The target is 4-aminobutyrate aminotransferase from Burkholderiales, possibly a single domain of it.

Target sequence: MAVLTVLDIIKDEGLLARATAIGERMRERLRGLAKQHHVIADVRGLGAMTGLELSTEGDLHRPATDLAAALKTEAAKRGLIILTCGNYNNIIRMMPPLTIEDAVLDEGLEIIEQSLVAAMQAQH

Starting minibinder sequence: SEDAKLATAGMALYDAAKKLKNKKKRKKAEKLLEKVIDLIDENDYGTREGELSKEIVKEIRKLLEEAAEVIRN

In silico complex, binder last:
Amino acid sequence: MAVLTVLDIIKDEGLLARATAIGERMRERLRGLAKQHHVIADVRGLGAMTGLELSTEGDLHRPATDLAAALKTEAAKRGLIILTCGNYNNIIRMMPPLTIEDAVLDEGLEIIEQSLVAAMQAQH
Amino acid sequence: SEDAKLATAGMALYDAAKKLKNKKKRKKAEKLLEKVIDLIDENDYGTREGELSKEIVKEIRKLLEEAAEVIRN
Repeated sequence: MAVLTVLDIIKDEGLLARATAIGERMRERLRGLAKQHHVIADVRGLGAMTGLELSTEGDLHRPATDLAAALKTEAAKRGLIILTCGNYNNIIRMMPPLTIEDAVLDEGLEIIEQSLVAAMQAQH
Repeated sequence: SEDAKLATAGMALYDAAKKLKNKKKRKKAEKLLEKVIDLIDENDYGTREGELSKEIVKEIRKLLEEAAEVIRN
């Protein structure tokens, strides 16, 4: 078992490239969803770490805390565990393992879309 | 970018921590790495104010080194 250091990880160009590819794939799909669903106020990230901010009508001053909680619940029903974060628990935090296959990542993103639609319907 | 490298290190160490058989070490490493993730979230992934501040980067690097030490020992 090799000794793992922060410097070794940062120097691993293959790992950095993979994290970038994962993050770009996620955020491209999620920004596409944002065009269809104005409850998505922002999509942001660093490397593969991605945040999806939910708000009323895309208005950052009206965080959609209840929608985020409903989305988490709907995703769990479909086999996807996600976290909420932010001061108002209205941000979906997504951190796939860096070894994830593209097909599995795509399946997760499809579940996010299905769960968002279901969560919106549950809000009335 | 340098911020993306730190986030990637955080995720890699988090994946490594989850594989630890020792529950105490696993939980200790996970707590440190959750603080890194929280700092990134609280600073909007460096997207609204530009890059993460030097102070935040320093704290993240310190937490990453602590987590790596826990995993190593």

Every structure and every effect on binding described here comes from computation rather than experiment.

## Trial 1

Problem: Would the L13V variant be predicted to bind less well than the baseline (the best design so far, here the starting binder)?

Solution: Yes, less well, so the change is dropped. In the binder's first helix, L13 rests against the target's L4 and I9. Valine loses L4 and only grazes I9. It is also hydrophobic, but it is a carbon shorter and probably cannot reach far enough into this patch.

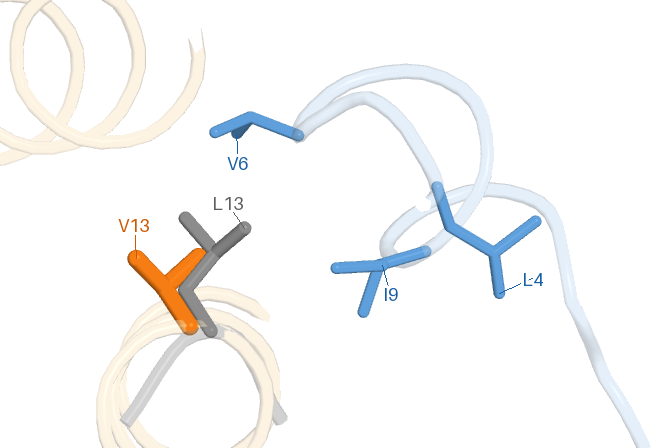
L13V is shown with the old side chain in gray, the new one in orange, and target residues L4, V6 and I9 in blue. Throughout, dashed lines are the polar contacts of just the one model drawn; the text counts only contacts that most of the models share.

## Trial 2

Problem: Is the K5I+D41Y variant worth pursuing for binding?

Solution: Not for predicted binding, which is about unchanged, so the baseline stays. Binder I5 touches the target's I10 and L16, as lysine does. In the second helix, Y41 trades a salt bridge to target R93 for broader packing and a hydrogen bond to the target's T50 backbone. Binder E34 takes up a salt bridge with R93, while some packing elsewhere disappears. These gains and losses may cancel.

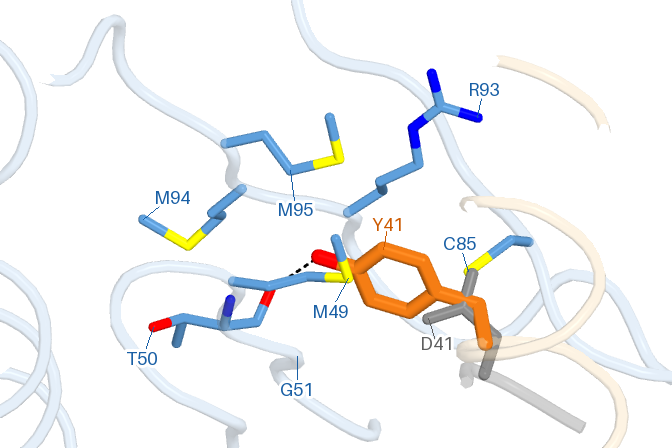
D41Y is shown among target residues including M49, T50, C85, R93 and M95.

## Trial 3

Problem: Suppose someone swaps in M11L. Would that be an upgrade for binding?

Solution: No, the prediction is more of a wash, and the change is not kept. Binder M11, in the first helix, lies against the target's A48, M49, M95, P96 and L98. Leucine retains all but P96, which suggests that either aliphatic side chain suits this nonpolar patch.

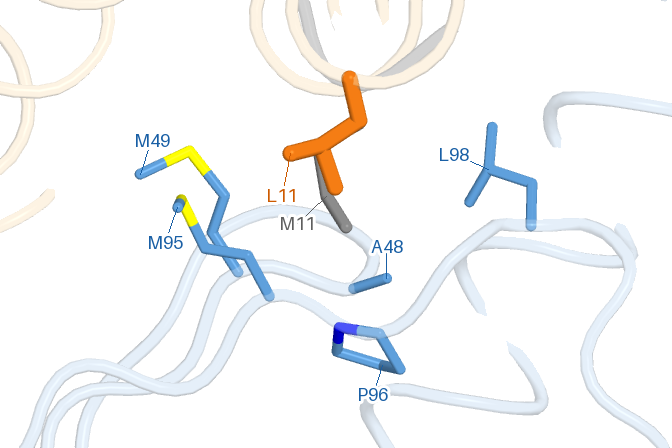
M11L is shown with target residues A48, M49, M95, P96 and L98.

## Trial 4

Problem: Would the D15L variant be expected to bind less well than the baseline?

Solution: Yes, far less well, so the binder keeps D15. This first-helix aspartate touches target P97 and hydrogen-bonds to the backbone of target L98. Leucine touches both residues, but its side chain cannot form a hydrogen bond. Losing that polar link is the likely cost.

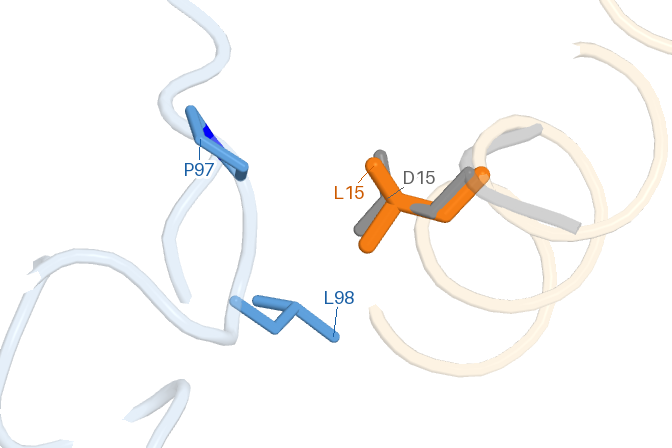
D15L is shown beside target residues P97 and L98.

## Trial 5

Problem: Is the R48L variant worth pursuing for binding?

Solution: Not for binding, which is modelled as about the same, and the baseline stands. Binder R48 sits in a loop near the target's R44, another positive charge. Leucine removes that pairing but finds no lasting contact, and binder T47 loses touch with R44. Any relief from repulsion appears small or offset.

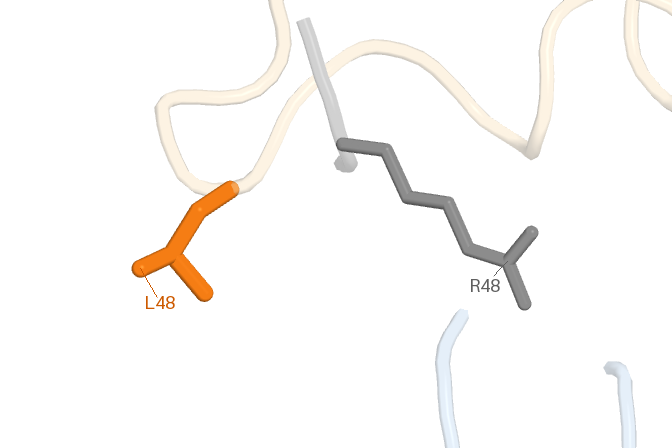
R48L is shown with the old binder laid onto the new pose and no target residue near enough to draw.

## Trial 6

Problem: Suppose someone swaps in A9H+D15T. Would that be an upgrade for binding?

Solution: No, it is a predicted downgrade, and neither change is kept. In the first helix, H9 meets target I10 instead of I9, while T15 loses aspartate's hold on target P97 and the L98 backbone. The missing hydrogen bond echoes D15L, but histidine may share the blame.

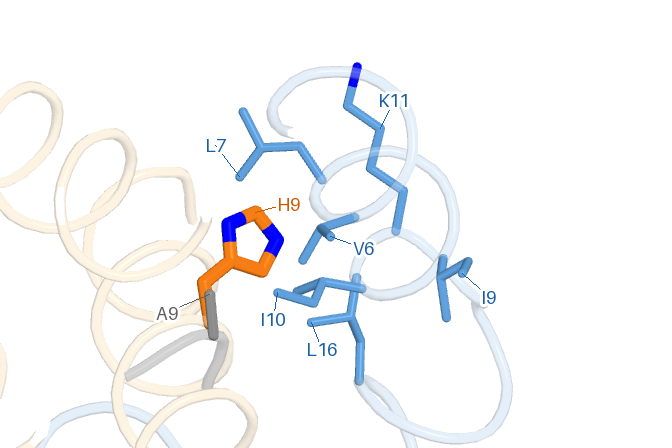
A9H is shown among target residues including I9, I10 and L16.

## Trial 7

Problem: Would the D41I variant be predicted to bind less well than the baseline?

Solution: No, about as well, so the baseline stays. Binder I41 leaves the target's C85 and R93 for T50 and G51, and its backbone hydrogen-bonds to target R44. Binder D38 and D44 also lose their salt bridges, while E34 gains one to target R93. As with D41Y, replacement contacts may compensate for the missing charge.

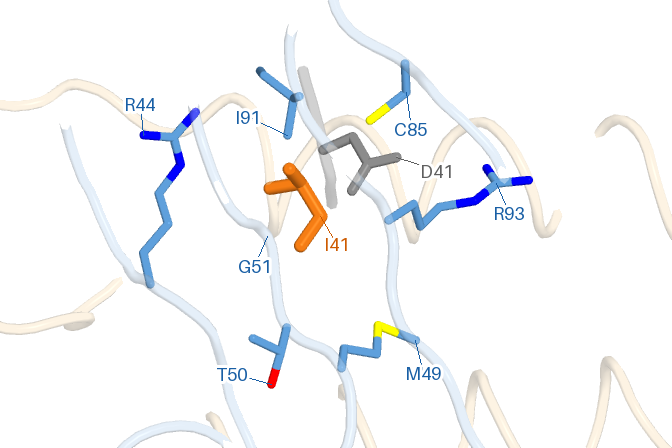
D41I is shown among target residues including R44, T50, G51, C85 and R93.

## Trial 8

Problem: Is the L13V+D41Q variant worth pursuing for binding?

Solution: No, it is computed to bind worse and is set aside. Binder V13 again loses target L4 and only brushes I9. Binder Q41 lies against the target's C85 and R93 without a salt bridge. Since L13V is harmful alone, it could explain the decline, leaving glutamine's effect uncertain.

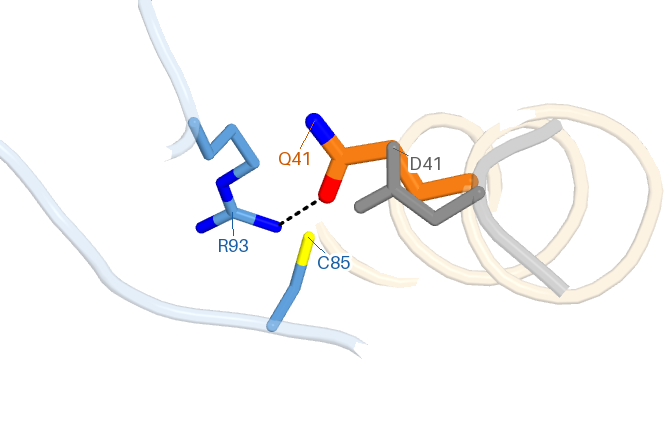
D41Q is shown beside target residues C85 and R93.

## Trial 9

Problem: Suppose someone swaps in D44W. Would that be an upgrade for binding?

Solution: No, it is modelled as a wash and is not adopted. In the binder's second helix, D44 forms a salt bridge with target R44. Tryptophan gives that up to spread across the target's R44, G45 and L46. Binder Y45 gains hydrogen bonds, but binder I37 loses contact with target M49 and R93, so the exchange seems to balance.

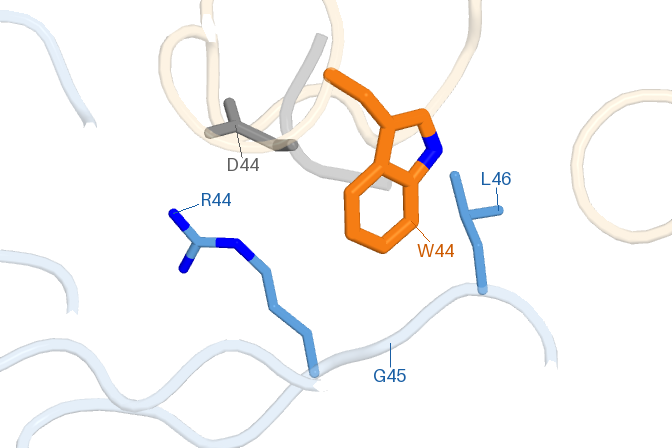
D44W is shown with target residues R44, G45 and L46.

## Trial 10

Problem: Would the A68I variant be expected to bind less well than the baseline?

Solution: Yes, less well, so alanine stays. Binder A68, in the third helix, only skims the target's L4 and V6, whereas isoleucine presses against T5 and V6. The added contact does not explain the decline, though crowding is possible.

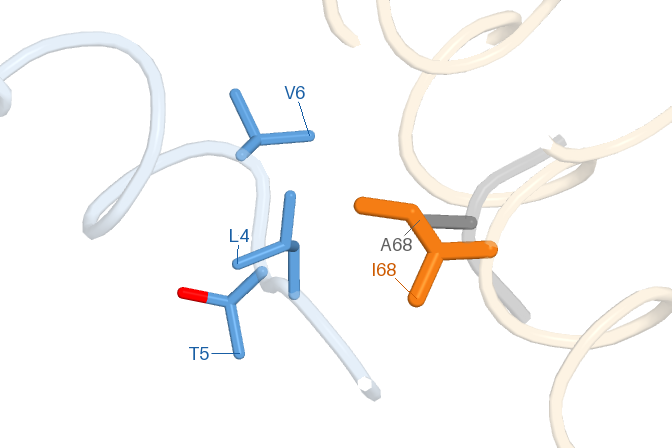
A68I is shown with target residues L4, T5 and V6.

## Trial 11

Problem: Is the D44Y variant worth pursuing for binding?

Solution: Yes, it is predicted to bind better and becomes the baseline. Like tryptophan, tyrosine gives up the salt bridge and covers the target's R44, G45 and L46, with similar shifts at binder Y45 and I37. It also hydrogen-bonds to the backbone of target G45. Combining an aromatic surface with that bond may be what sets it apart.

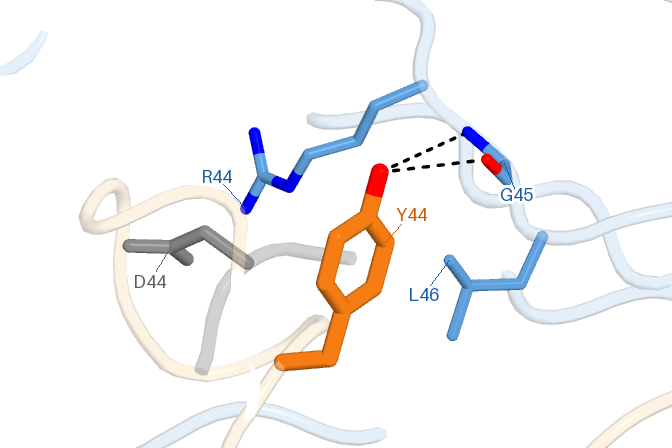
D44Y is shown with target residues R44, G45 and L46.

## Trial 12

Problem: Suppose someone swaps in Y45F. Would that be an upgrade for binding?

Solution: Yes, it is a predicted upgrade and joins D44Y in the baseline. This second-helix ring keeps its contacts with the target's R44, G45, M49, T50, G51 and R93. Removing the hydroxyl costs hydrogen bonds to the target backbone at L46 and M49, while the backbone of binder T47 gains one to R44. Perhaps the hydroxyl's bonds do not repay the cost of taking it out of water.

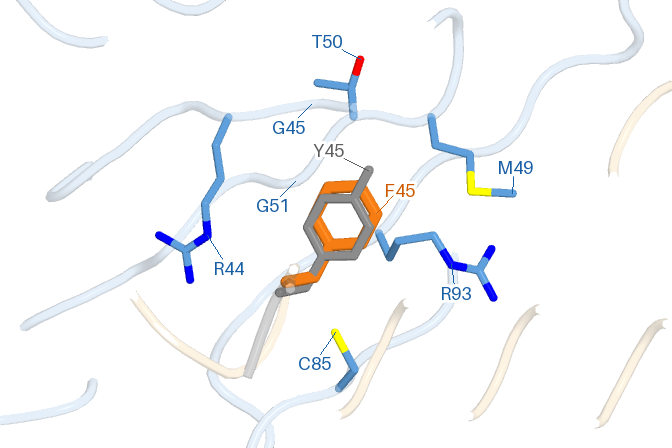
Y45F is shown among target residues including R44, G45, M49, T50, G51 and R93.

## Trial 13

Problem: Would the G10L+M11L variant be predicted to bind less well than the baseline?

Solution: No, it is expected to bind better, and both changes carry forward. Binder G10 has no stable target contact, whereas L10 reaches target M49. Binder L11 holds the target's M49, M95 and L98 but lets go of A48 and P96. M11L alone is neutral on the starting binder, so G10L is the likelier contributor. Leucine adds nonpolar contact there and generally favors a helix more than glycine does.

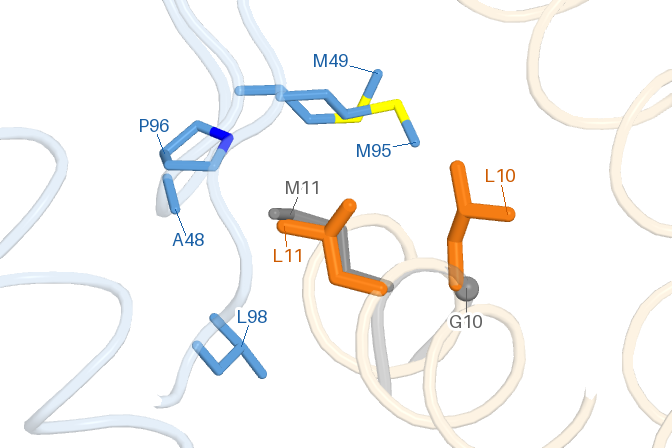
G10L+M11L is shown with target residues A48, M49, M95, P96 and L98.

## Trial 14

Problem: Is the Y44R+L64M variant worth pursuing for binding?

Solution: No, its computed binding is worse, and both changes are dropped. Arginine at binder position 44 keeps the hydrogen bond to target G45, but loses the ring's packing and brings a positive charge near the target's own R44. In the third helix, M64 touches target V6 just as leucine does. Y44R is therefore the stronger suspect, though neither change is tested alone.

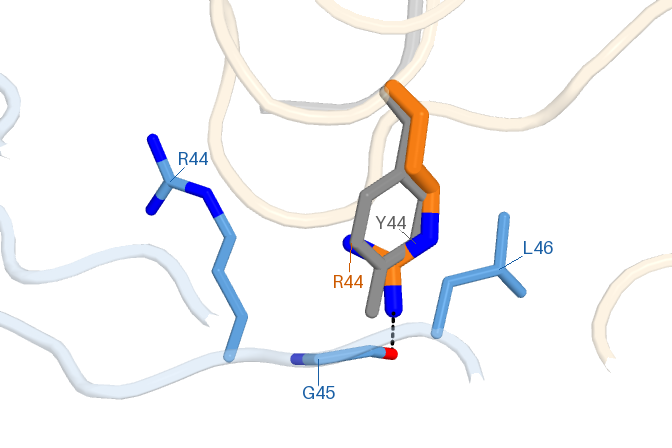
Y44R is shown with target residues R44, G45 and L46.

## Trial 15

Problem: Suppose someone swaps in L11F. Would that be an upgrade for binding?

Solution: No, it is a large predicted downgrade, so L11 stays. Phenylalanine adds the target's A48 and P96 to leucine's contacts. However, binder A7 loses target M49, binder Y14 loses target M95, and binder E65 loses its hydrogen bond to target V6. The rigid ring may be too bulky for a site that accepts methionine and leucine, displacing other parts of the binder.

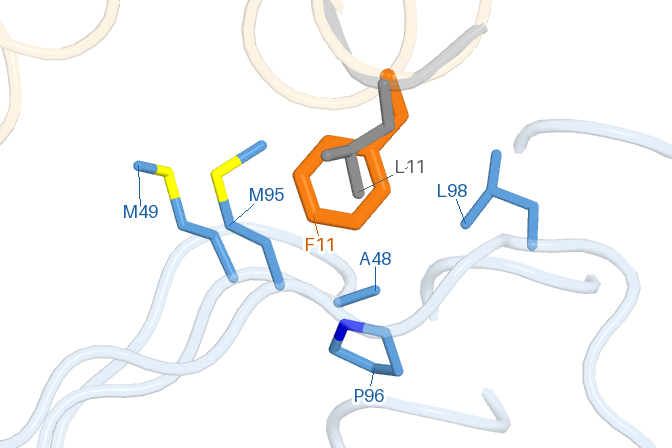
L11F is shown with target residues A48, M49, M95, P96 and L98.

## Trial 16

Problem: Would the L6H variant be expected to bind less well than the baseline?

Solution: No, about as well, and the baseline stands. Binder L6, in the first helix, makes only glancing contact with target I10, and histidine makes none that persists. This position seems to contribute little to the interface.

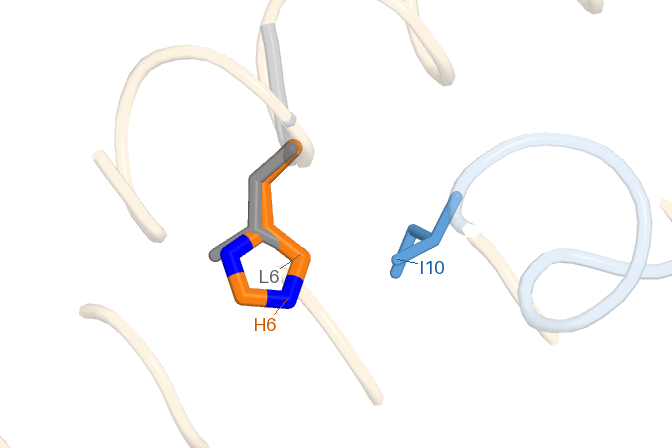
L6H is shown near target residue I10.

## Trial 17

Problem: Is the F45H variant worth pursuing for binding?

Solution: No, it is predicted to bind far worse, so F45 stays. The binder's phenylalanine nestles among the target's R44, G45, M49, T50, G51 and R93. Histidine retains only a faint touch on R44 and loses the backbone hydrogen bond to it. A smaller, more polar ring apparently cannot settle where phenylalanine and tyrosine do.

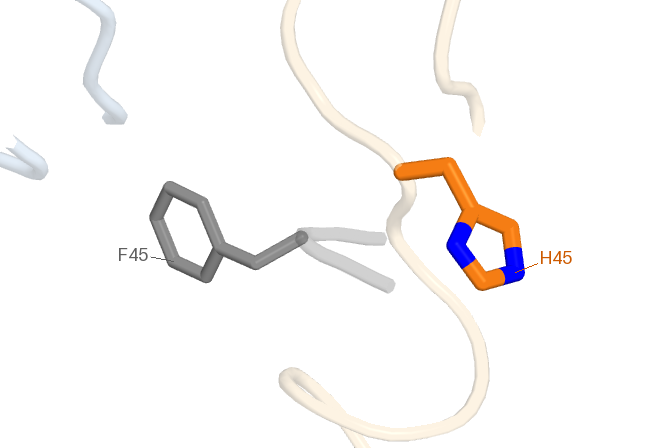
F45H is shown with the old binder laid onto the new pose and no target residue near enough to draw.

## Trial 18

Problem: Suppose someone swaps in I37T. Would that be an upgrade for binding?

Solution: No, predicted binding is about level, and the baseline keeps I37. This second-helix residue leans on target M95, whereas threonine only skims M95 and R93. Binder R48 gains a hydrogen bond to the backbone of target L60. Either that compensates or the lost packing matters little.

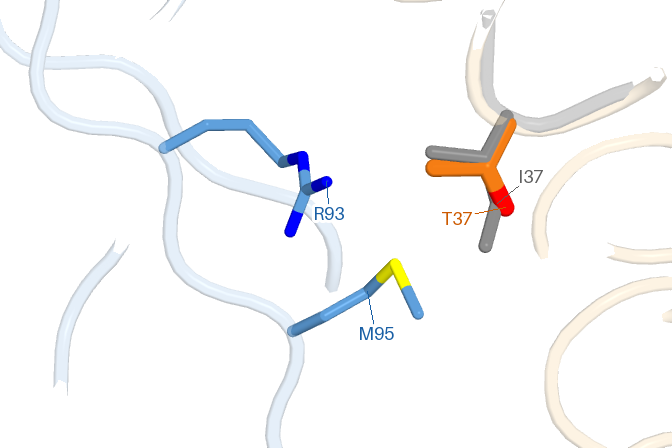
I37T is shown beside target residues R93 and M95.

## Trial 19

Problem: Would the L11Q+D41E variant be predicted to bind less well than the baseline?

Solution: Yes, less well, so neither change is kept. Binder Q11 still touches the target's M49, M95 and L98 and adds hydrogen bonds to the backbone of M49 and P96. Binder E41 preserves the contact with target C85 and the salt bridge to R93. Burying a polar amide in a nonpolar patch is a plausible cost, but the two changes are not tested separately.

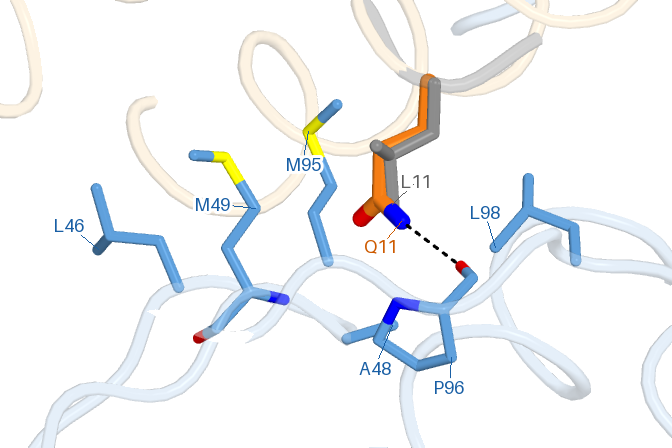
L11Q is shown among target residues including M49, M95, P96 and L98.

## What this target wants from a binder

The best design carries G10L+M11L+D44Y+Y45F. It is predicted to bind far better than the starting binder, and its interface is modelled with confidence.

Final sequence: SEDAKLATALLALYDAAKKLKNKKKRKKAEKLLEKVIDLIDENYFGTREGELSKEIVKEIRKLLEEAAEVIRN

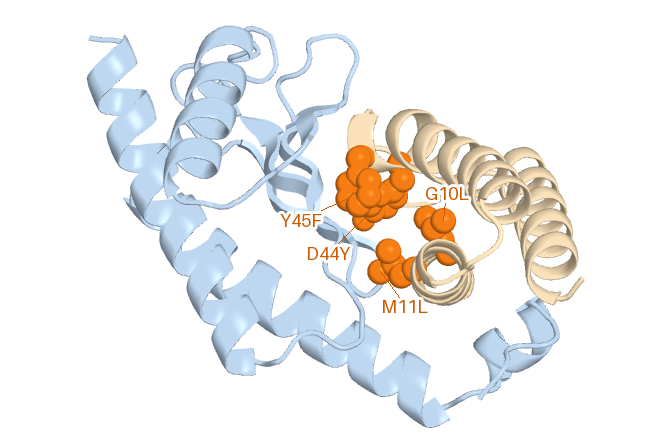
The final complex is shown with the target in pale blue, the binder in pale orange and the side chains of G10L+M11L+D44Y+Y45F as orange spheres.

The predictions favor neighboring aromatic residues in the binder's second helix, set against the target's stretch from R44 to G51. Position 44 does best with tyrosine, which both packs and hydrogen-bonds, while tryptophan brings no gain and arginine is suspect. Position 45 does best with phenylalanine and very poorly with histidine.

In the first helix, they favor leucines at positions 10 and 11 against the target's patch around M49, and at position 13 against target I9. Methionine also serves at 11, but phenylalanine and probably glutamine are best avoided there, as is valine at 13. Aspartate is favored at 15, although the evidence comes from the starting binder and its hydrogen bond is not among the final design's contacts.

In the third helix, alanine is preferred to isoleucine at 68. Binder positions 6, 37, 41 and 48 each tolerate the single change tried, without gain. Overall, the predictions favor side chains whose size and polarity match their site, and extra contacts alone do not guarantee an improvement.